User: What surface does this nanobody cover on its target, the Phage-Barnase-EndoU-ColicinE5/D-RelE like nuclease 3 domain-containing protein from Candidatus Hadarchaeia?

The target sequence, possibly a single domain, is: MILLGASKFPRYKEPPLKTWAGDLKSIKSVFGKDVVLDSSTVKQILRGHPEMAKLRDLKESISLAVACPDFVFRGRYGENIAARKIEAGAFEGRWMMVPYEEGGRVKTAFIVSSVENIKKVVLWKR

The starting nanobody is: QLQLVETGGGLVKPGGSLRLSCVVSGFTDDDYFMAWVRQAPGKELEWVSSIFSGLDSTYYEDSVKGRFTISTDNAKNTLYLQMSSLKPEDTAVYYCARKAITRAEYEYWGQGTQVTVSS

Co-folded model of the target and the binder:
Amino acid sequence: MILLGASKFPRYKEPPLKTWAGDLKSIKSVFGKDVVLDSSTVKQILRGHPEMAKLRDLKESISLAVACPDFVFRGRYGENIAARKIEAGAFEGRWMMVPYEEGGRVKTAFIVSSVENIKKVVLWKR
Amino acid sequence: QLQLVETGGGLVKPGGSLRLSCVVSGFTDDDYFMAWVRQAPGKELEWVSSIFSGLDSTYYEDSVKGRFTISTDNAKNTLYLQMSSLKPEDTAVYYCARKAITRAEYEYWGQGTQVTVSS
């Protein structure tokens, strides 16, 4: 099988963060464990979702969703998915979605228009 | 494994229209994003548009907003980019890409299709 579509986009050519302590943000989830957001993940998110460059502060928007969600859904692979309504700015009225591992790392982030049709188990609701 | 094949590129005059297609083959059971990304000669890759097909959430780069429309036809496993009011600066190779919603990076890419807008 030929993988014609695989990995054509360059990964970051620079190495990931040189120091963990200097480029990490620790976020306490609604379940009480620390969740780590690192700079390489933020860069990967912007590469996959360039429209998020319109957010005033992507790192803080992700952190707010993990710490203060409106919902947390169970993901297909056992991860948590924090969902927080965006209250102002370019995406007002849309939803920040943040898959993360409880006690682990933020995996990614993306914005959707609505959460009403999401067919996932709700783990937590505000 | 998923495979993506773009078609529909060609030569068109300024103000013209083209529709790009990206046929997806293979299996996945995840919700997904798809995107169009372009590369003009000597330039870096530039994101054009994305769609979350499960909820009809669409996003556009500012320079194409109002001129380009991204869409999917799930029955045909095909992603489209309807381009209108084309300008010389839209000249590029256009790639489609796909990722599961839980991934930070696009995983699957097509080979690209050339769009040339010129008098």

Expert: It covers a stretch of strand around target F110, V112 and S113, and a largely helical segment from Q44 to K54. Target loops bearing F9, R76 and Y77 add to the site. Numbering is sequential along each chain and follows no antibody scheme. All structures and binding effects here are computed predictions, not experimental measurements.

User: What happens when the binder takes D30W and F52N together?

Expert: The starting design is our reference, meaning the best design so far. Its D30, in CDR1, hydrogen-bonds to target Y77, and its F52, in CDR2, rests against target V112. The pair is predicted to be strongly deleterious and is dropped. The variant cannot be placed reliably on the target, so its contacts are unknown. Losing either a polar bond or a hydrophobic contact could be responsible, and this trial does not separate them.

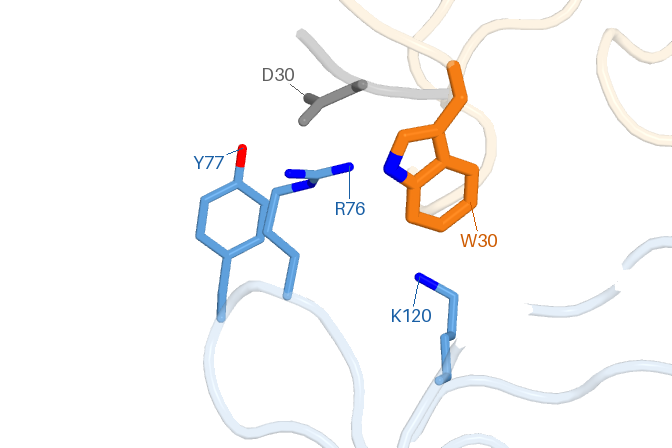
D30W near target R76, Y77 and K120, with the variant laid onto the reference pose, the old side chain gray, the new one orange and target residues blue. These views use one predicted model apiece and draw its polar contacts as dashes; some don't hold up in repeat predictions, and the text doesn't count them.

User: What about S53P?

Expert: Binder S53 lies in CDR2 and has no consistent contact with the target. The substitution comes out far ahead in the prediction and joins the reference. Proline has no consistent contact either, but binder L55 now reaches target I118, while framework W109 loses target K8 and F9. Proline restricts the backbone, so it may hold CDR2 in a shape that suits the target, though the contacts alone do not explain so large a gain.

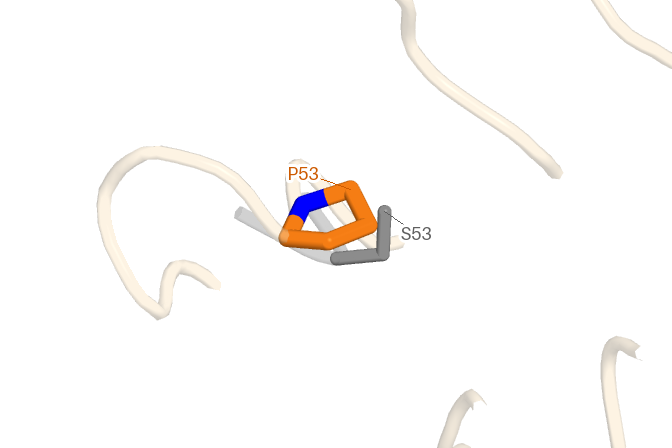
S53P in the binder, with no target residue close enough to be drawn.

User: With that proline in place, how does F52L fare?

Expert: The ring of binder F52 now lies against both target F110 and V112. Leucine is predicted to be strongly deleterious, so phenylalanine stays. Leucine keeps the contact with F110 but loses V112. It is still hydrophobic, but probably lacks the breadth to span both residues.

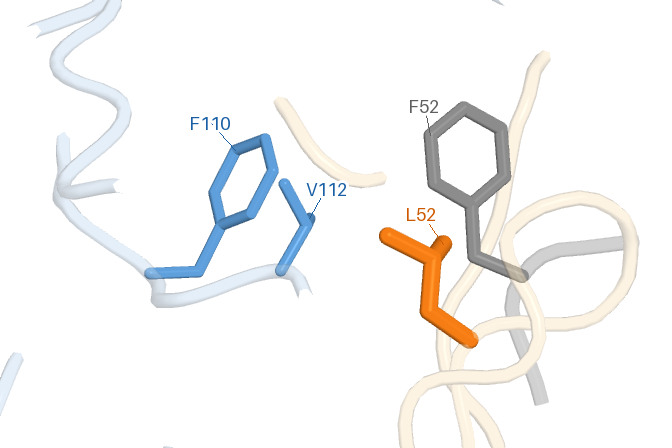
F52L beside target F110 and V112.

User: And D56N with S57T?

Expert: Both are in CDR2. Binder D56 only grazes target S113, while binder S57 touches target V112 and hydrogen-bonds to the backbone of S113. The pair is predicted to be beneficial, and both substitutions are carried forward. The new residues keep the same contacts, and framework W109 regains target F9. Threonine's extra methyl group may fit better against V112, or removing the aspartate's charge may help, but neither substitution can be credited alone.

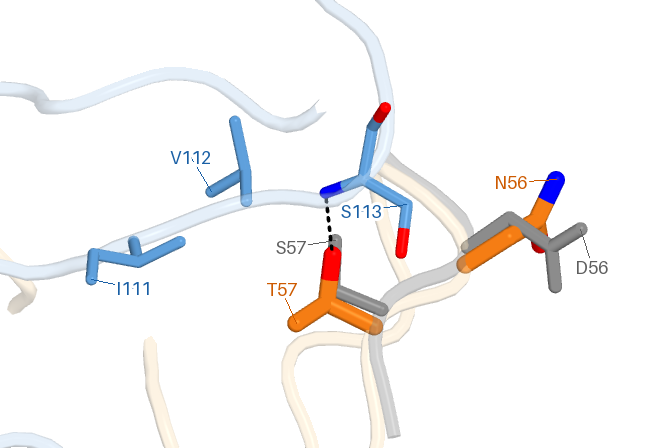
D56N and S57T with target I111, V112 and S113.

User: What does Y106E do in CDR3?

Expert: Binder Y106 sits against target F9 and G48. Glutamate comes out behind in the prediction and is not kept. It finds no lasting partner, and the binder shifts. Binder D31 gains a salt bridge to target R76, and binder F33 and A35 meet target F9, but binder F33, W47 and F52 lose target F110, Y12 and V112, respectively. A charged side chain seems a poor replacement for a ring on this nonpolar patch.

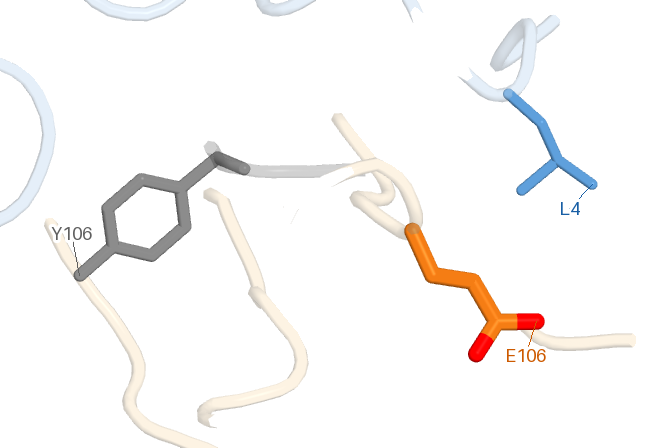
Y106E with target L4, the old binder laid onto the new pose.

User: How about R103H in the same loop?

Expert: Binder R103 makes only glancing contact with target T108. The substitution is predicted to be neutral, and the reference keeps arginine. Histidine brushes T108 just as lightly, which suggests that neither side chain contributes much to the interface.

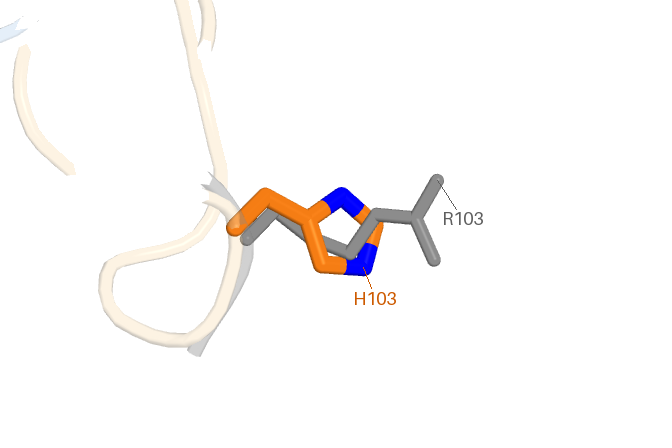
R103H in the binder, with no target residue near enough to be shown.

User: What comes of combining K99V and E105T?

Expert: In CDR3, K99 lies against target H49 and hydrogen-bonds to it, while E105 touches target Q44 and forms a salt bridge with target R47. This trial comes out far behind in the prediction, leaving the reference unchanged. No dependable bound arrangement emerges. The short, branched replacements probably cannot reproduce the polar contacts of the long, charged originals, although the share due to each is unknown.

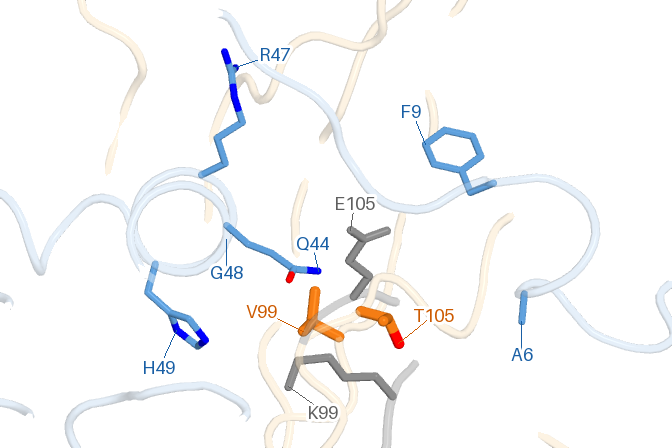
K99V and E105T with target residues including Q44, R47, G48 and H49.

User: What is the prediction for T102P?

Expert: Binder T102, also in CDR3, contacts target E79 and P99. Proline is predicted to be deleterious here, so threonine remains. The proline keeps E79 but trades P99 for target Y77 and K107. Binder A100 also picks up Y77, while binder E105 loses its contact with target Q44. The backbone restriction may bend CDR3 into a less suitable shape, for which the new contacts do not compensate.

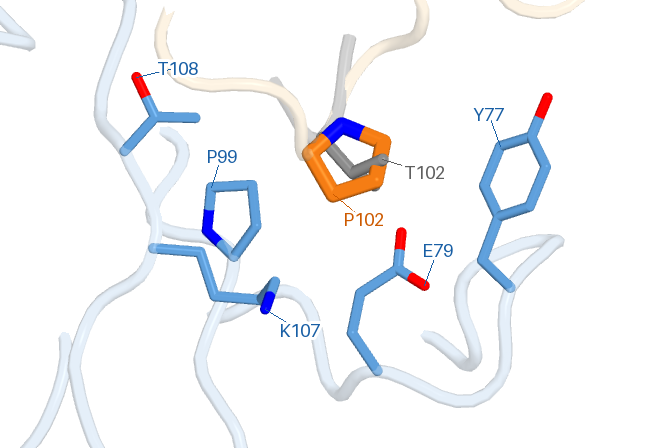
T102P among target Y77, E79, P99, K107 and T108.

User: And F52I together with Y59D?

Expert: Binder F52 spans target F110 and V112. Binder Y59, also in CDR2, nestles against target E51, F91 and I111, with hydrogen bonds to target R94 and the I111 backbone. The pair comes out behind in the prediction and is set aside.

Isoleucine holds only F110. Aspartate forms a salt bridge with R94 and touches target S113, but lacks the tyrosine's other contacts. The pose moves, bringing binder D31 to target R76 and Y77 and binder E44 to target K13. Meanwhile binder W47 loses target Y12 and P50, and binder L55 loses V112. The new salt bridge apparently cannot make up for the lost aromatic packing, though either substitution could dominate.

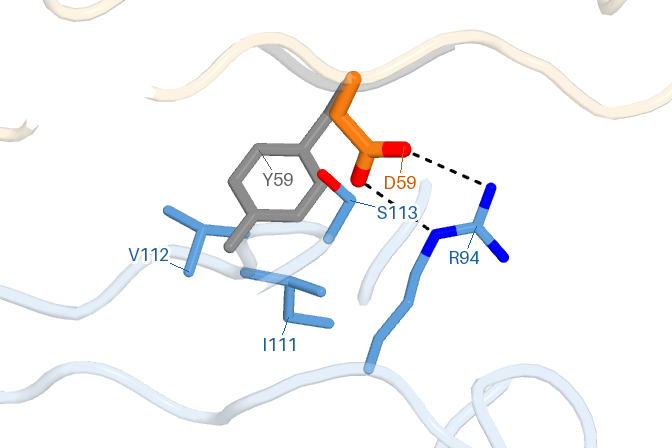
Y59D with target R94, I111, V112 and S113, the old binder laid onto the new pose.

User: How does Y106F compare with the reference?

Expert: This removes just the hydroxyl from binder Y106, which contacts target F9 and G48. The substitution is predicted to be deleterious, and tyrosine stays. Phenylalanine retains G48 but loses F9. Since glutamate also falls behind here, the position may need both the ring and the reach of its hydroxyl.

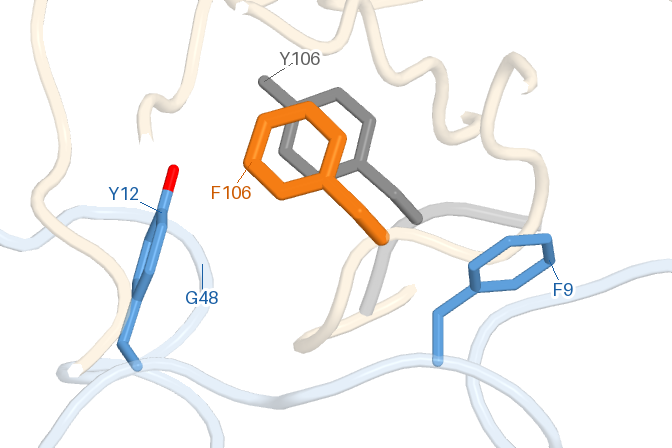
Y106F beside target F9, Y12 and G48.

User: What happens with F33N and R103S?

Expert: Binder F33, in CDR1, presses against target H49 and F110, whereas binder R103 only skims target T108. Together the substitutions are predicted to be strongly deleterious, and neither is kept. Asparagine scarcely reaches target G48 and H49, and serine has no stable contact.

Binder F52, L55 and K99 also lose their packing against target V112, I118 and H49, respectively. New contacts link binder D31 to target R76, binder F52 to H49, and the backbone of binder N56 to target S113. The missing ring at position 33 is the likelier cause, given that position 103 tolerates histidine, but serine is not tested alone.

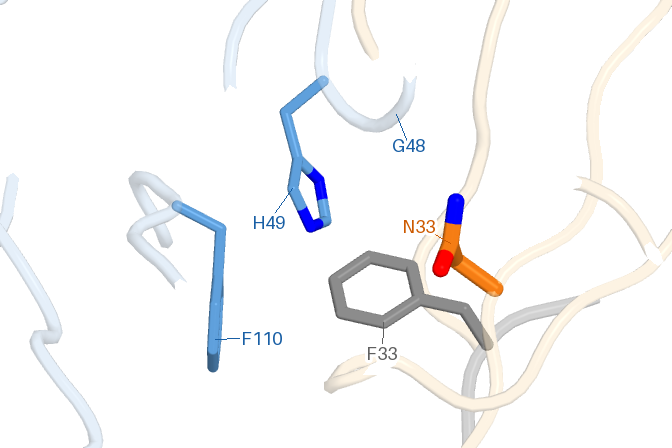
F33N with target G48, H49 and F110.

User: What about F33W?

Expert: This replaces the same binder phenylalanine, lying against target H49 and F110. Tryptophan comes out ahead in the prediction and becomes part of the reference. It keeps both partners, and its larger ring system plausibly covers them more fully. That reading also fits the setback in the trial with a small, polar asparagine here.

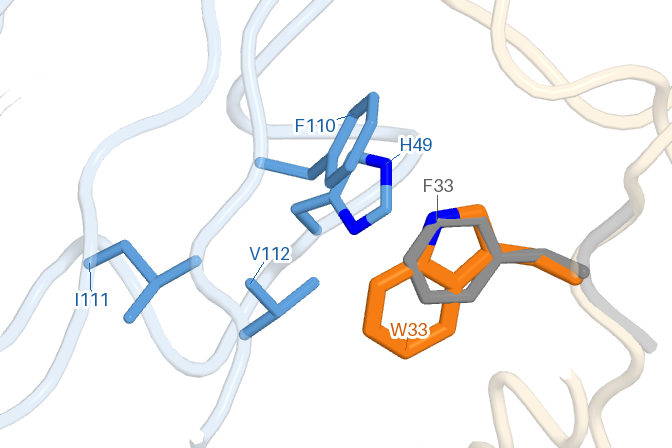
F33W with target H49, F110, I111 and V112.

User: How does D29P fare on this reference?

Expert: Binder D29, in CDR1, forms a salt bridge with target R76. Proline comes out far behind in the prediction and is discarded. The modelled placement is too uncertain to assign new contacts. Proline removes the negative charge and constrains the backbone, and either effect could unsettle the loop.

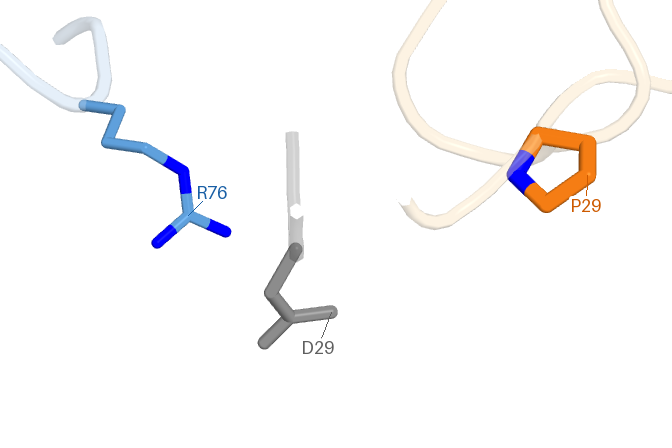
D29P near target R76, with the variant laid onto the reference pose.

User: What does F52L do now that the binder has W33?

Expert: Binder F52 still bridges target F110 and V112. Leucine is predicted to be deleterious, by a smaller margin than in its earlier trial, and the reference stands. It makes only faint contact with either residue, again suggesting that an aliphatic side chain fills this space less well than the ring.

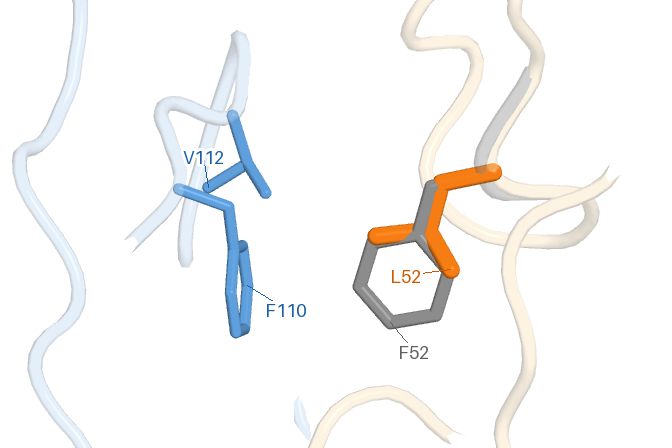
F52L next to target F110 and V112.

User: And D29Y?

Expert: This exchanges the binder aspartate paired with target R76 for a bulky, neutral ring. It is predicted to be strongly deleterious, so aspartate is retained. There is no trustworthy pose from which to read contacts. Proline and tyrosine are very different, so their similar outcomes point to the lost charge pairing as a likely common cause.

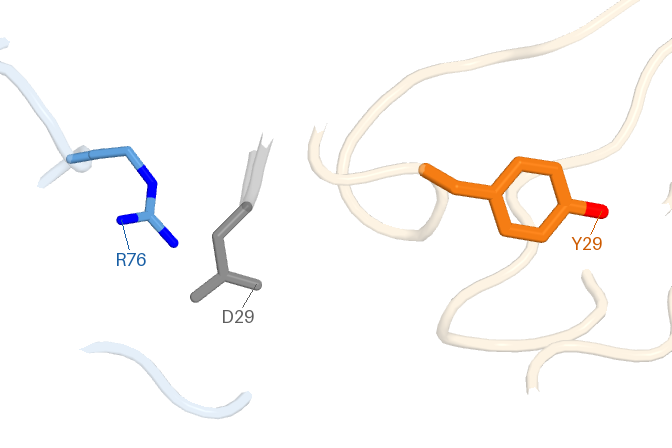
D29Y near target R76, with the variant overlaid on the reference pose.

User: Which design is best overall?

Expert: The design carrying F33W, S53P, D56N and S57T is best. It comes out far ahead of the start in the prediction, with a confidently modelled interface.

Its sequence is: QLQLVETGGGLVKPGGSLRLSCVVSGFTDDDYWMAWVRQAPGKELEWVSSIFPGLNTTYYEDSVKGRFTISTDNAKNTLYLQMSSLKPEDTAVYYCARKAITRAEYEYWGQGTQVTVSS

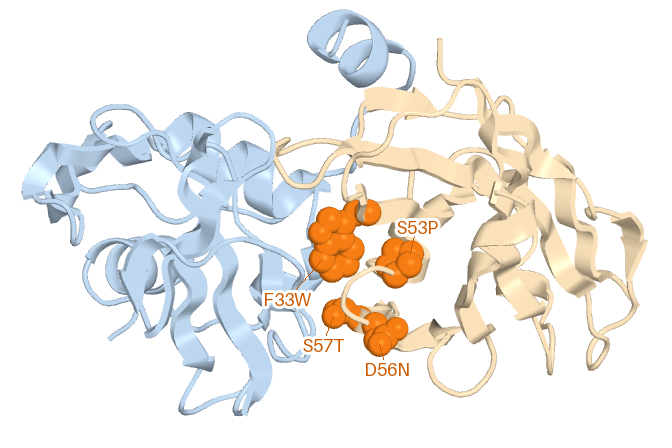
The whole final complex, with the target pale blue, the binder pale orange and side chains that differ from the start as orange spheres.

User: So what does this target want from a binder?

Expert: The predictions favor broad aromatic side chains over target H49, F110 and V112, with tryptophan at binder position 33 and phenylalanine at 52. In CDR2 they favor proline at 53, probably for loop shape, and the N56 and T57 pair beside target S113. Tyrosine is preferred at binder 106, against target G48, and appears valuable at 59, where it combines packing with hydrogen bonds.

Around this core, the predictions favor matched polar partners: binder D29 with target R76, binder D30 with target R76 and Y77, binder K99 with target H49, and binder E105 with target R47. The evidence for positions 30, 59, 99 and 105 comes only from paired substitutions. Framework W47 and D62 also meet the target but are untested, while binder position 103 accepts histidine.

The predictions argue against replacing the interface rings with smaller aliphatic or polar side chains, removing the acid at binder 29 or the hydroxyl at 106, and placing proline at 102.